# Nanobody design against a SufE family protein from Eggerthellaceae

Target sequence: MGNVKAPDEIQQEFIDGFVAAGDTFEQFDYLLQLSAQLEELPEERKVKEVLVEGCQSQVWLYPSWEGASSGEGFALEGDSDTLMVRGVIYLFQQMFSGQDARAIIECPVRFVEETELVYIFDAKRQAGVSAIASTIKDFARKALSNKEEPHHG

Starting nanobody, numbered sequentially along the chain: QVQLQESGGGLVQAGGSLRLSCAASGSDLSDYFFGWYRQAPGKEREQVAGISASGSTRYADSVKGRFTISRDNDTVYLQMNSLKPEDTAVYYCAAFDIDDDPDDELTAYWGQGTQVTVSS

Structure prediction before any mutation:
Amino acid sequence: MGNVKAPDEIQQEFIDGFVAAGDTFEQFDYLLQLSAQLEELPEERKVKEVLVEGCQSQVWLYPSWEGASSGEGFALEGDSDTLMVRGVIYLFQQMFSGQDARAIIECPVRFVEETELVYIFDAKRQAGVSAIASTIKDFARKALSNKEEPHHG
Amino acid sequence: QVQLQESGGGLVQAGGSLRLSCAASGSDLSDYFFGWYRQAPGKEREQVAGISASGSTRYADSVKGRFTISRDNDTVYLQMNSLKPEDTAVYYCAAFDIDDDPDDELTAYWGQGTQVTVSS
């Protein structure tokens, strides 16, 4: 396998893309362009069991491990009933695609605070971003817990 | 349909002050982000200030400490102090909707602009 960029390096590339897009309006438009790139979930997959708690928008997330073992080769599918949140899901999908659990857990989530999104997202939307991040990181933490060595005795 | 009308522009000596107003009408604008933009002859339009629905403000480095954006419901203001000849431009008010469930189109609304001329 070749080297994969760390999630924070990918995040920085997106932050640079926001900044290069221009002012507040252009950066918001850039987020909506990212939103269009997220593959839609079929309606039958938009079920309550995968709704993210703590979001005002409906947010469906399907994280998985596609590598050799649990905690390797992260993949994310997801959707939302709002375009802004679809863009956020796309950002997380791209940041964490192919990453292992530890890399995901350790990645600071800073793309809101370091772009004009900080002026666009109100407190409820920022809490929603945090809830999505926590859901993904809890999934990754579960993979690490499953790798604990067996007890003797 | 949102309509924006700027006022308060004019001719002022360097070091002087002006206050621009932007009257907004149309739909409920409580969730709108408002900005002041300017365009000098031969230059690209630039955002000088913005204010969110919750009152968070941002400024271009070139105007920090001199300009203050504020809002009162559907009226947005730009207080411009310590004006310099470099601030000479047409100033535009702009607004766009930022809510949880935007329609299929991102729409920015623009005023017609008001001229600010700062003489040396």
């Amino acid at each position: 396998m070749g080297n994969v960029k760390a999630p924070d390096e990918i995040q920085q590339e997106f932050i640079d893309g926001f900044v290069a897009a221009g002012d507040t309006f252009e950066q918001f438009d850039y987020l909506l362009q990212l939103s269009a790139q997220l593959e839609e979930l079929p309606e039958e997959r938009k079920v309550k069991e995968v709704l993210v708690e703590g979001c005002q928008s409906q947010v469906w997330l399907y994280p998985s491990w596609e590598g050799a073992s649990s905690g390797e080769g992260f993949a994310l599918e997801g959707d939302s009933d709002t375009l802004m949140v679809r863009g956020v899901i796309y950002l997380f999908q791209q940041m964490f695609s192919g990453q292992d659990a530890r890399a995901i857990i350790e990645c600071p989530v800073r793309f809101v605070e370091e772009t004009e999104l900080v002026y666009i997202f109100d407190a409820k939307r920022q809490a929603g971003v945090s809830a999505i991040a926590s859901t993904i990181k809890d999934f990754a933490r579960k993979a690490l817990s499953n790798k604990e060595e067996p007890h003797h005795g | 349909q949102v309509q924006l009308q700027e006022s308060g522009g004019g001719l002022v000596q360097a070091g002087g002050s002006l206050r621009l107003s932007c009257a907004a009408s149309g739909s409920d604008l409580s969730d709108y982000f408002f900005g002041w933009y300017r365009q000098a002859p031969g230059k690209e339009r630039e955002q000088v200030a913005g204010i969110s629905a919750s009152g968070s403000t941002r400024y271009a480095d070139s105007v920090k400490g001199r300009f203050t954006i504020s809002r009162d419901n559907d009226t947005v203001y730009l207080q411009m102090n310590s004006l310099k000849p470099e601030d000479t431009a047409v100033y535009y008010c702009a607004a766009f909707d930022i809510d949880d469930d935007p329609d299929d189109e991102l729409t920015a609304y623009w005023g017609q602009g008001t001229q600010v001329t700062v003489s040396s």

All structures and effects on binding here are computed rather than measured, and reflect a prediction model's judgment of the interface.

## A53->S and D100->I

Problem: How does the starting nanobody respond to A53->S in CDR2 with D100->I in CDR3?

Solution: Predicted binding is much stronger, and this variant becomes the reference, the design that subsequent replacements build on. D100 lay against target T82 and formed a salt bridge with target R125. I100 instead packs against target L83, a fitting hydrophobic partner, and their backbones hydrogen-bond. Binder D31 takes over the bridge to R125. Neither A53 nor S53 makes steady contact, so I100 is the likelier cause, though it is not tested alone.

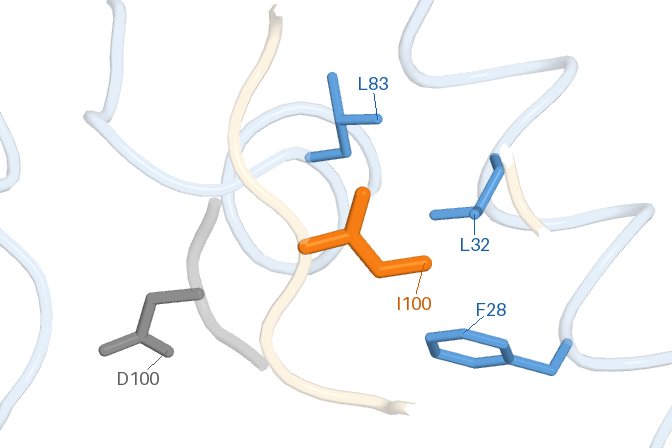
D100->I near target F28, L32 and L83, with the old binder laid onto the new pose, the old side chain gray, the new one orange and target residues blue. Here and below, any dashes link polar atoms that lie close in one sampled model; the description keeps to bonds found in a majority of the models.

## D97->Y and L106->F

Problem: What happens when CDR3 takes two aromatic residues, through D97->Y and L106->F?

Solution: Predicted affinity falls sharply, and both replacements are dropped. In the reference, D97 only grazes target F28, while L106 nestles against helical target residues F25, F28, D29 and L32. The variant cannot be placed reliably on the target, and the two effects cannot be separated.

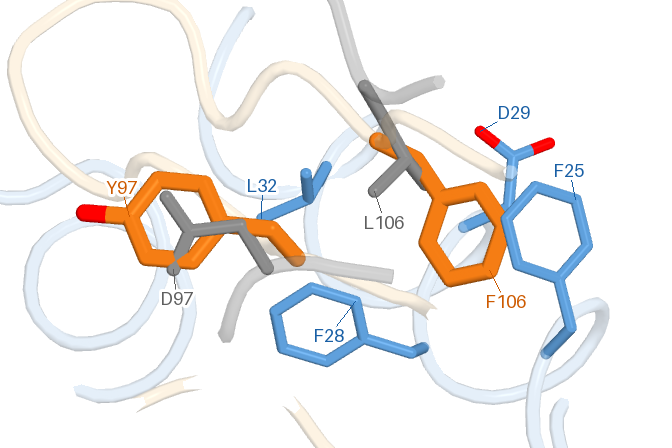
D97->Y and L106->F laid onto the reference pose, with target F25, F28, D29 and L32.

## D97->W

Problem: What does D97->W do on its own?

Solution: The modelled interaction gets much weaker, so D97 stays. No dependable pose emerges with tryptophan. Losing the aspartate's faint contact with target F28 hardly explains so large an effect.

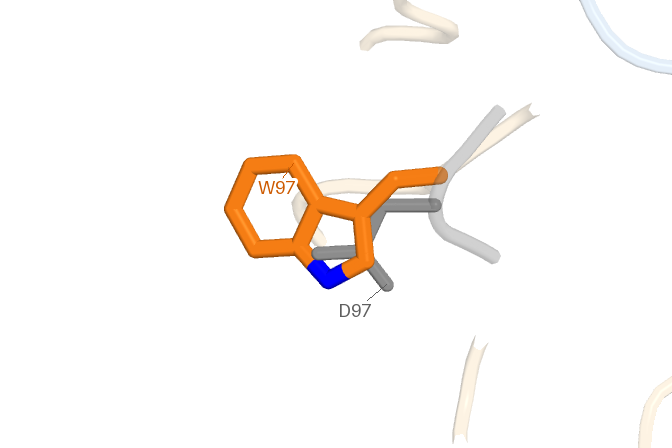
D97->W laid onto the reference pose, with no target residue near enough to draw.

## D97->T

Problem: How does a small polar side chain fare here, with D97->T?

Solution: It is predicted to be very harmful and is discarded. The pose is again uncertain. Threonine is close to aspartate in size, so excess bulk is an unlikely common cause. D97 may instead help hold CDR3 in shape.

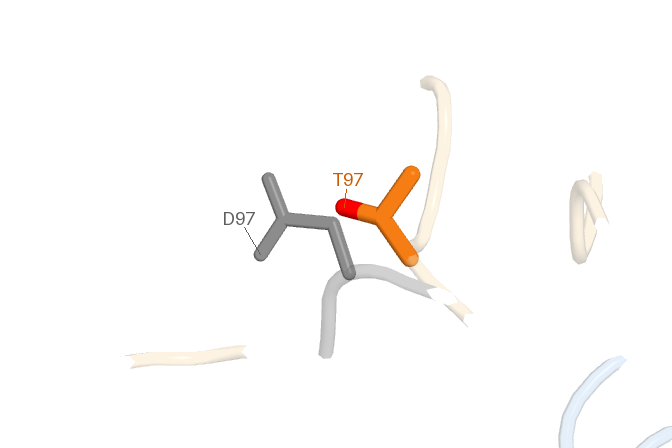
D97->T laid onto the reference pose, with no target residue within drawing range.

## R58->M and I98->M

Problem: What follows from placing methionine in both CDR2 and CDR3, with R58->M and I98->M?

Solution: Predicted binding is about the same, and the reference stands. M58 still rests on target Y119 but lacks the arginine's salt bridge to target E116. I98 touched target F28, I120 and R125, whereas M98 keeps only I120. The bridge from binder D31 to R125 and the backbone bond from binder I100 to target L83 also disappear. The contacts do not explain why these losses cost so little.

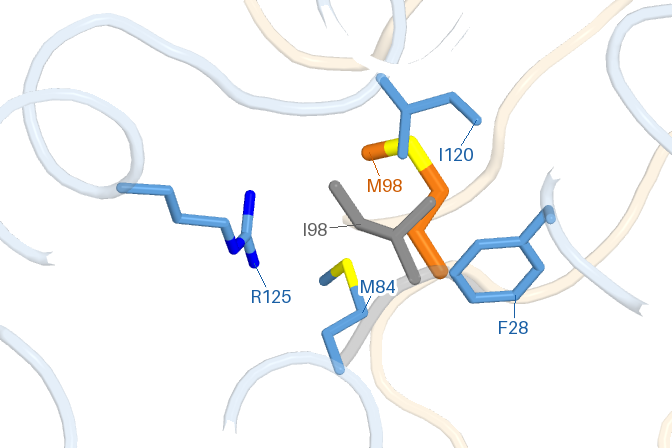
I98->M with target F28, M84, I120 and R125.

## R58->Y and L106->K

Problem: What is the effect of R58->Y in CDR2 together with L106->K in CDR3?

Solution: Predicted binding is far weaker, and neither replacement is kept. The variant has no trustworthy pose. Tyrosine cannot reproduce the salt bridge from R58 to target E116, and lysine brings a charge where leucine met target F25, F28 and L32. Burying that charge could be costly even with target D29 nearby, but neither replacement is isolated.

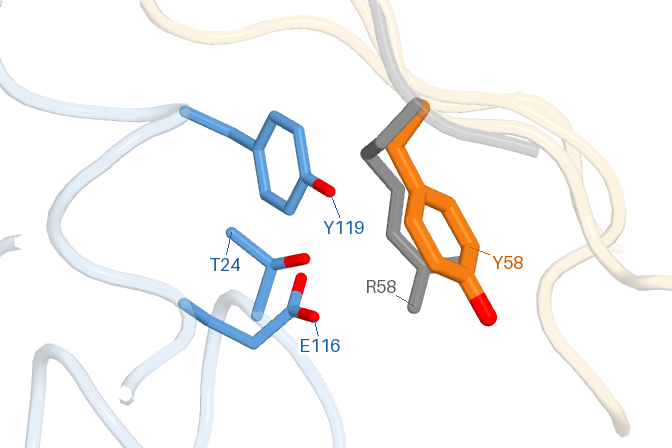
R58->Y laid onto the reference pose, with target T24, E116 and Y119.

## F96->M

Problem: How does the flexible side chain introduced by F96->M perform in CDR3?

Solution: Predicted affinity falls, so F96 remains. Its ring packs against target T24, F25 and F28, while methionine reaches only the two phenylalanines. A broad, rigid ring probably fits this aromatic patch better than a slender chain does.

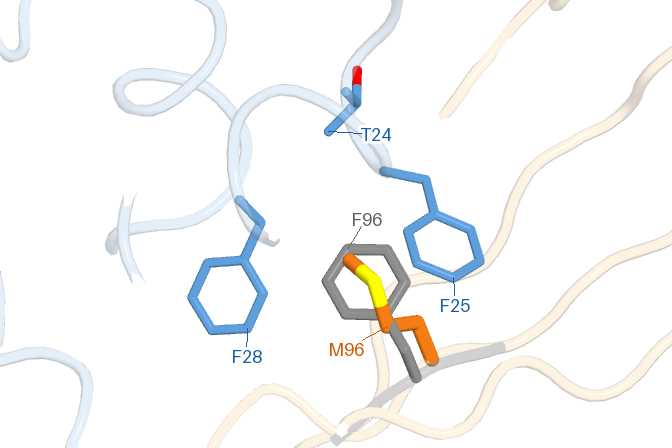
F96->M with target T24, F25 and F28.

## P102->V

Problem: What comes of P102->V in CDR3?

Solution: The modelled interaction gets stronger, and this variant is the new reference. P102 lay against target D81 and L83. V102 keeps both, adds T82 and forms a backbone-to-backbone hydrogen bond with D81. Unlike proline, valine has a backbone NH and no ring restricting the chain, which plausibly lets CDR3 pair more closely with this target loop.

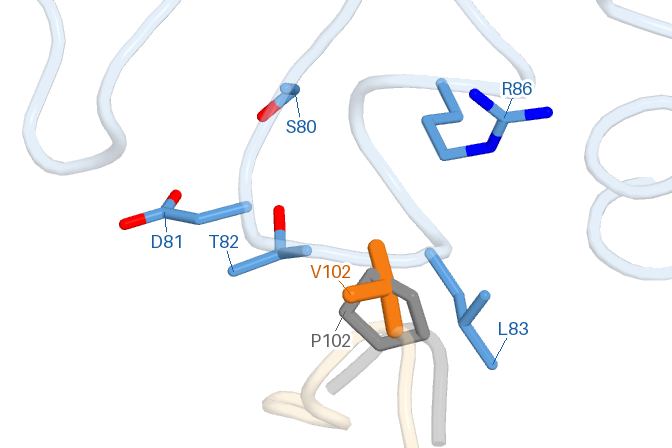
P102->V with target S80, D81, T82, L83 and R86.

## D101->G

Problem: What happens when D101->G removes the neighboring side chain?

Solution: The replacement is predicted to be harmless, but offers no gain and is not adopted. D101 only brushes target D81 and L83, and glycine lightly touches these and T82. This aspartate seems to contribute little to the interface.

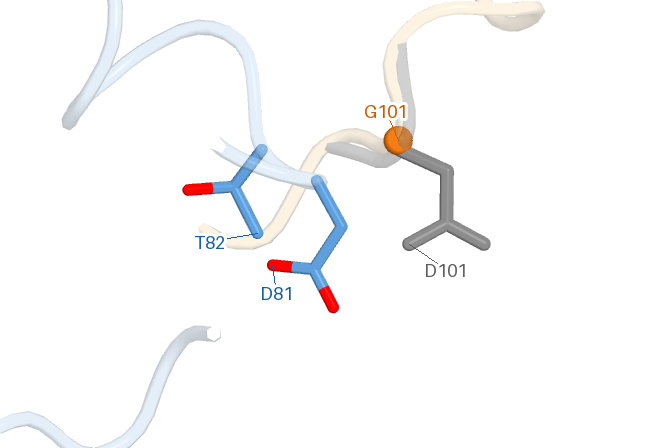
D101->G with target D81 and T82.

## D97->M

Problem: How does the current reference respond to D97->M?

Solution: Predicted affinity drops steeply, and D97 is retained. Methionine, like tryptophan and threonine, leaves the pose unresolved. Since the aspartate scarcely meets target F28, a role within the binder remains the more plausible reading.

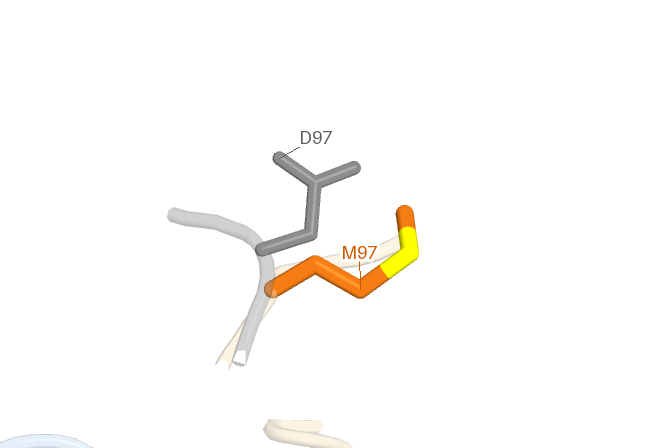
D97->M laid onto the reference pose, with no target residue close enough to show.

## S52->N and R58->W

Problem: What do S52->N and R58->W do together in CDR2?

Solution: Predicted binding is essentially unchanged, so the reference stays. S52 only skimmed target Y119 and I120, whereas the longer N52 hydrogen-bonds to the backbone of target Y119 and F121. W58 packs against target E116 and Y119, with a hydrogen bond to E116 replacing the salt bridge. Binder S53 and S54 gain contact with target D122, but binder D31 comes near that like charge and binder F96 loses target T24. Gains and losses may cancel.

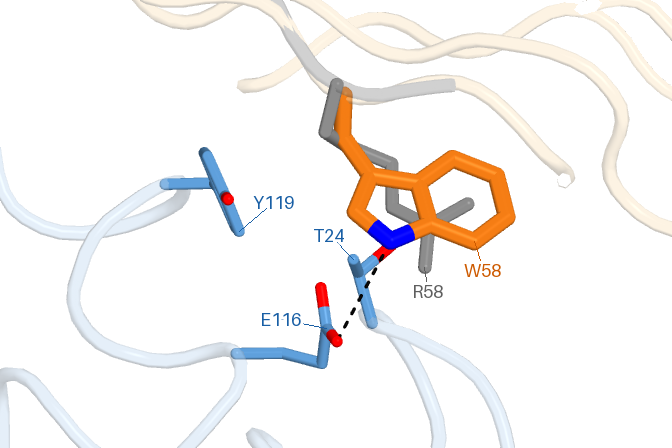
R58->W with target T24, E116 and Y119.

## F96->M and I98->V

Problem: How does CDR3 fare with F96->M plus I98->V?

Solution: The modelled interaction gets weaker, and the pair is set aside. M96 again misses target T24. The shorter V98 keeps target F28 and I120 but trades R125 for M84, and the salt bridge to R125 passes from binder D31 to D99. Target F25 gains binder F33 and A94 while losing L106. The earlier result for F96->M could account for the decline, leaving valine's effect uncertain.

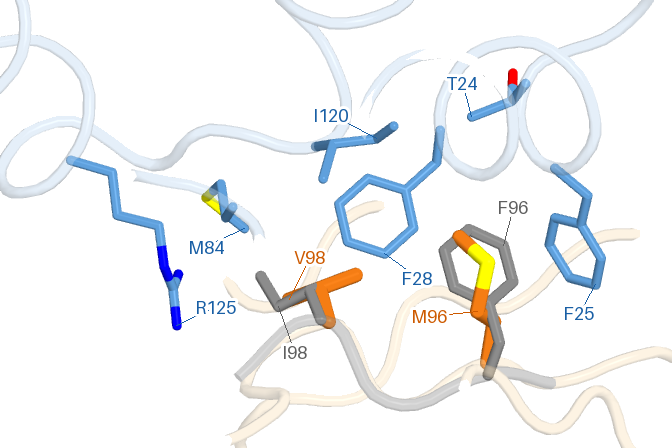
F96->M and I98->V with target T24, F25, F28, M84, I120 and R125.

## R58->W and D97->N

Problem: What results from combining R58->W with D97->N?

Solution: Predicted binding is much weaker, and neither is carried forward. W58 keeps target Y119 but exchanges E116 for packing and a hydrogen bond with T24. N97 grazes target F28 just as aspartate did, yet binder F33, Y37 and F96 lose target Y119, D23 and T24, respectively. Asparagine resembles aspartate without its charge, hinting that the charge matters, although the accompanying tryptophan clouds that inference.

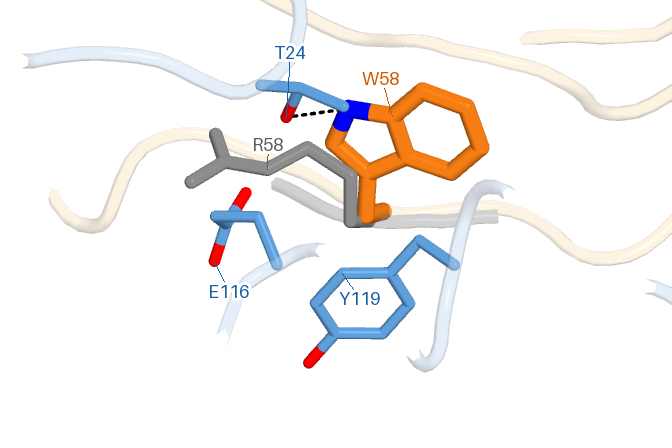
R58->W, from the variant with D97->N, beside target T24, E116 and Y119.

## R58->D and D99->K

Problem: What do two charge reversals, R58->D in CDR2 and D99->K in CDR3, produce?

Solution: Predicted affinity falls, and the reference is kept. D58 still touches target Y119, but puts a negative charge beside target E116, where arginine had a salt bridge. D99 lightly touched target T82 and R125, and K99 brushes only the positive R125. Binder I100 gains target F28, while binder F33 and Y37 lose target I120 and D23. Repulsion is plausible at either replacement.

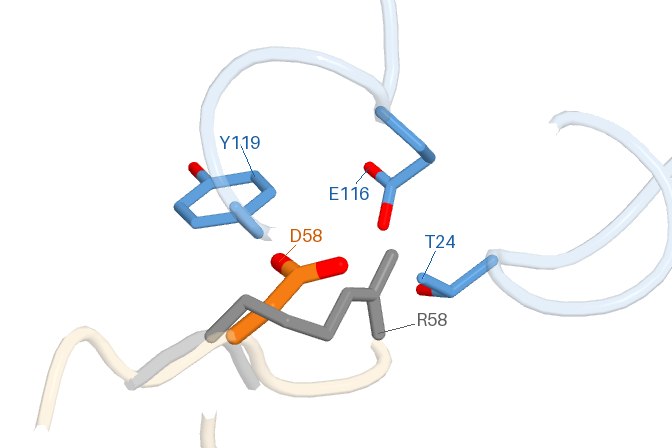
R58->D with target T24, E116 and Y119.

## F96->M and T107->S

Problem: What happens when F96->M is paired with T107->S in CDR3?

Solution: The pair is predicted to be harmful and is not kept. M96 holds target F25 and F28 but swaps T24 for I120. T107 had no steady contact, and S107 merely grazes target L32. Binder F33, Y37 and A94 gain target F25, while binder L106 loses F25 and F28, and binder Q47 loses its bond to the backbone of target T24. As before, losing the ring at 96 may be explanation enough.

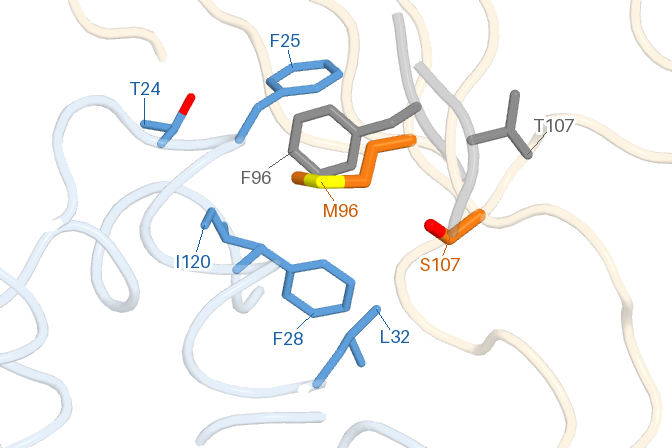
F96->M and T107->S with target T24, F25, F28, L32 and I120.

## R58->W

Problem: What does R58->W do by itself?

Solution: Predicted binding is weaker, so R58 stays. Tryptophan packs against target E116 and Y119 and hydrogen-bonds to E116, but cannot pair with its charge. Binder F96 shifts from target T24 to I120, while binder Q47 and S54 gain packing on target T24 and D122. The lost salt bridge may be only part of the story, since the double methionine variant tolerated its absence. The neutral result with S52->N suggests that N52 offsets the tryptophan's cost.

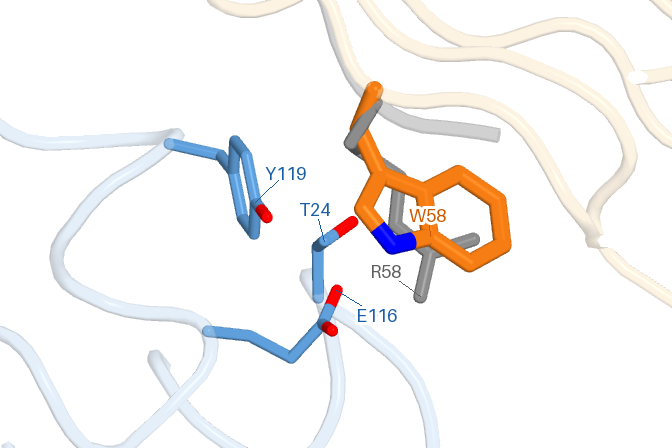
R58->W as a single replacement, with target T24, E116 and Y119.

## D99->Y and I100->S

Problem: How do the adjacent CDR3 replacements D99->Y and I100->S fare?

Solution: The modelled interaction gets far weaker, and both are discarded. Where D99 hardly touched the target, Y99 packs against target M84 and R125 and hydrogen-bonds to R125. S100 keeps the backbone bond to target L83 but loses the isoleucine's packing there. Binder F33, F96 and I98 lose target Y119, T24 and R125, respectively, despite new contacts from binder R58 to T24 and V102 to R86. Either the bulky tyrosine or the lost hydrophobic contact could be responsible.

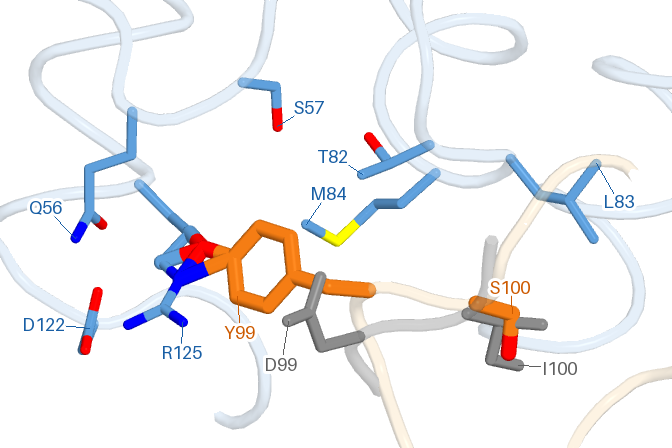
D99->Y and I100->S with target residues including T82, L83, M84, D122 and R125.

## What the predictions favor

The best design carries A53->S, D100->I and P102->V. Its modelled interface is confident, and its predicted binding is much stronger than that of the starting nanobody.

Final sequence: QVQLQESGGGLVQAGGSLRLSCAASGSDLSDYFFGWYRQAPGKEREQVAGISSSGSTRYADSVKGRFTISRDNDTVYLQMNSLKPEDTAVYYCAAFDIDIDVDDELTAYWGQGTQVTVSS

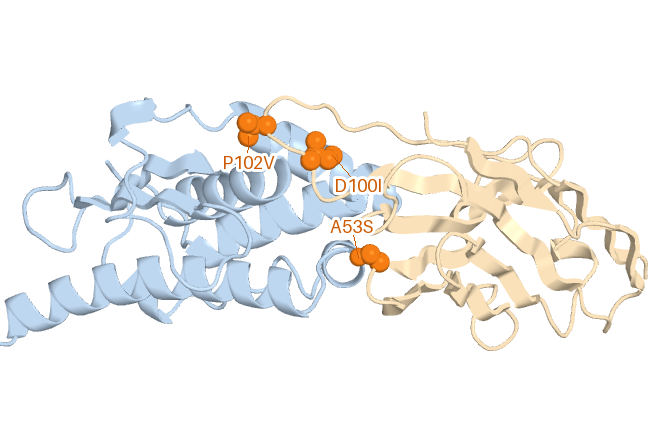
The whole final complex, with the target pale blue, the binder pale orange and side chains that differ from the start as orange spheres.

The predictions favor hydrophobic CDR3 side chains against the target's helices: an aromatic F96 on T24, F25 and F28, an aliphatic residue at 98 near I120, and L106 on F25, F28 and L32, although position 106 is never varied alone. Along target D81 to L83, they favor I100 and V102, which combine nonpolar packing with backbone hydrogen bonds.

Around this core, binder R58 pairs with target E116 and binder D31 with target R125, though one variant loses both bridges without predicted cost. Binder F33 covers target T24, Y119 and I120, and framework Y37 and Q47 meet target D23, with Q47 also bonding to T24. Binder position 101 tolerates glycine.

Above all, the predictions argue against replacing binder D97, despite its minimal contact with the target. They also disfavor methionine at 96, tryptophan alone at 58 and proline at 102. With less certainty, because these come in pairs, they warn against like charges beside target E116 or R125 and against polar side chains at binder positions 100 and 106.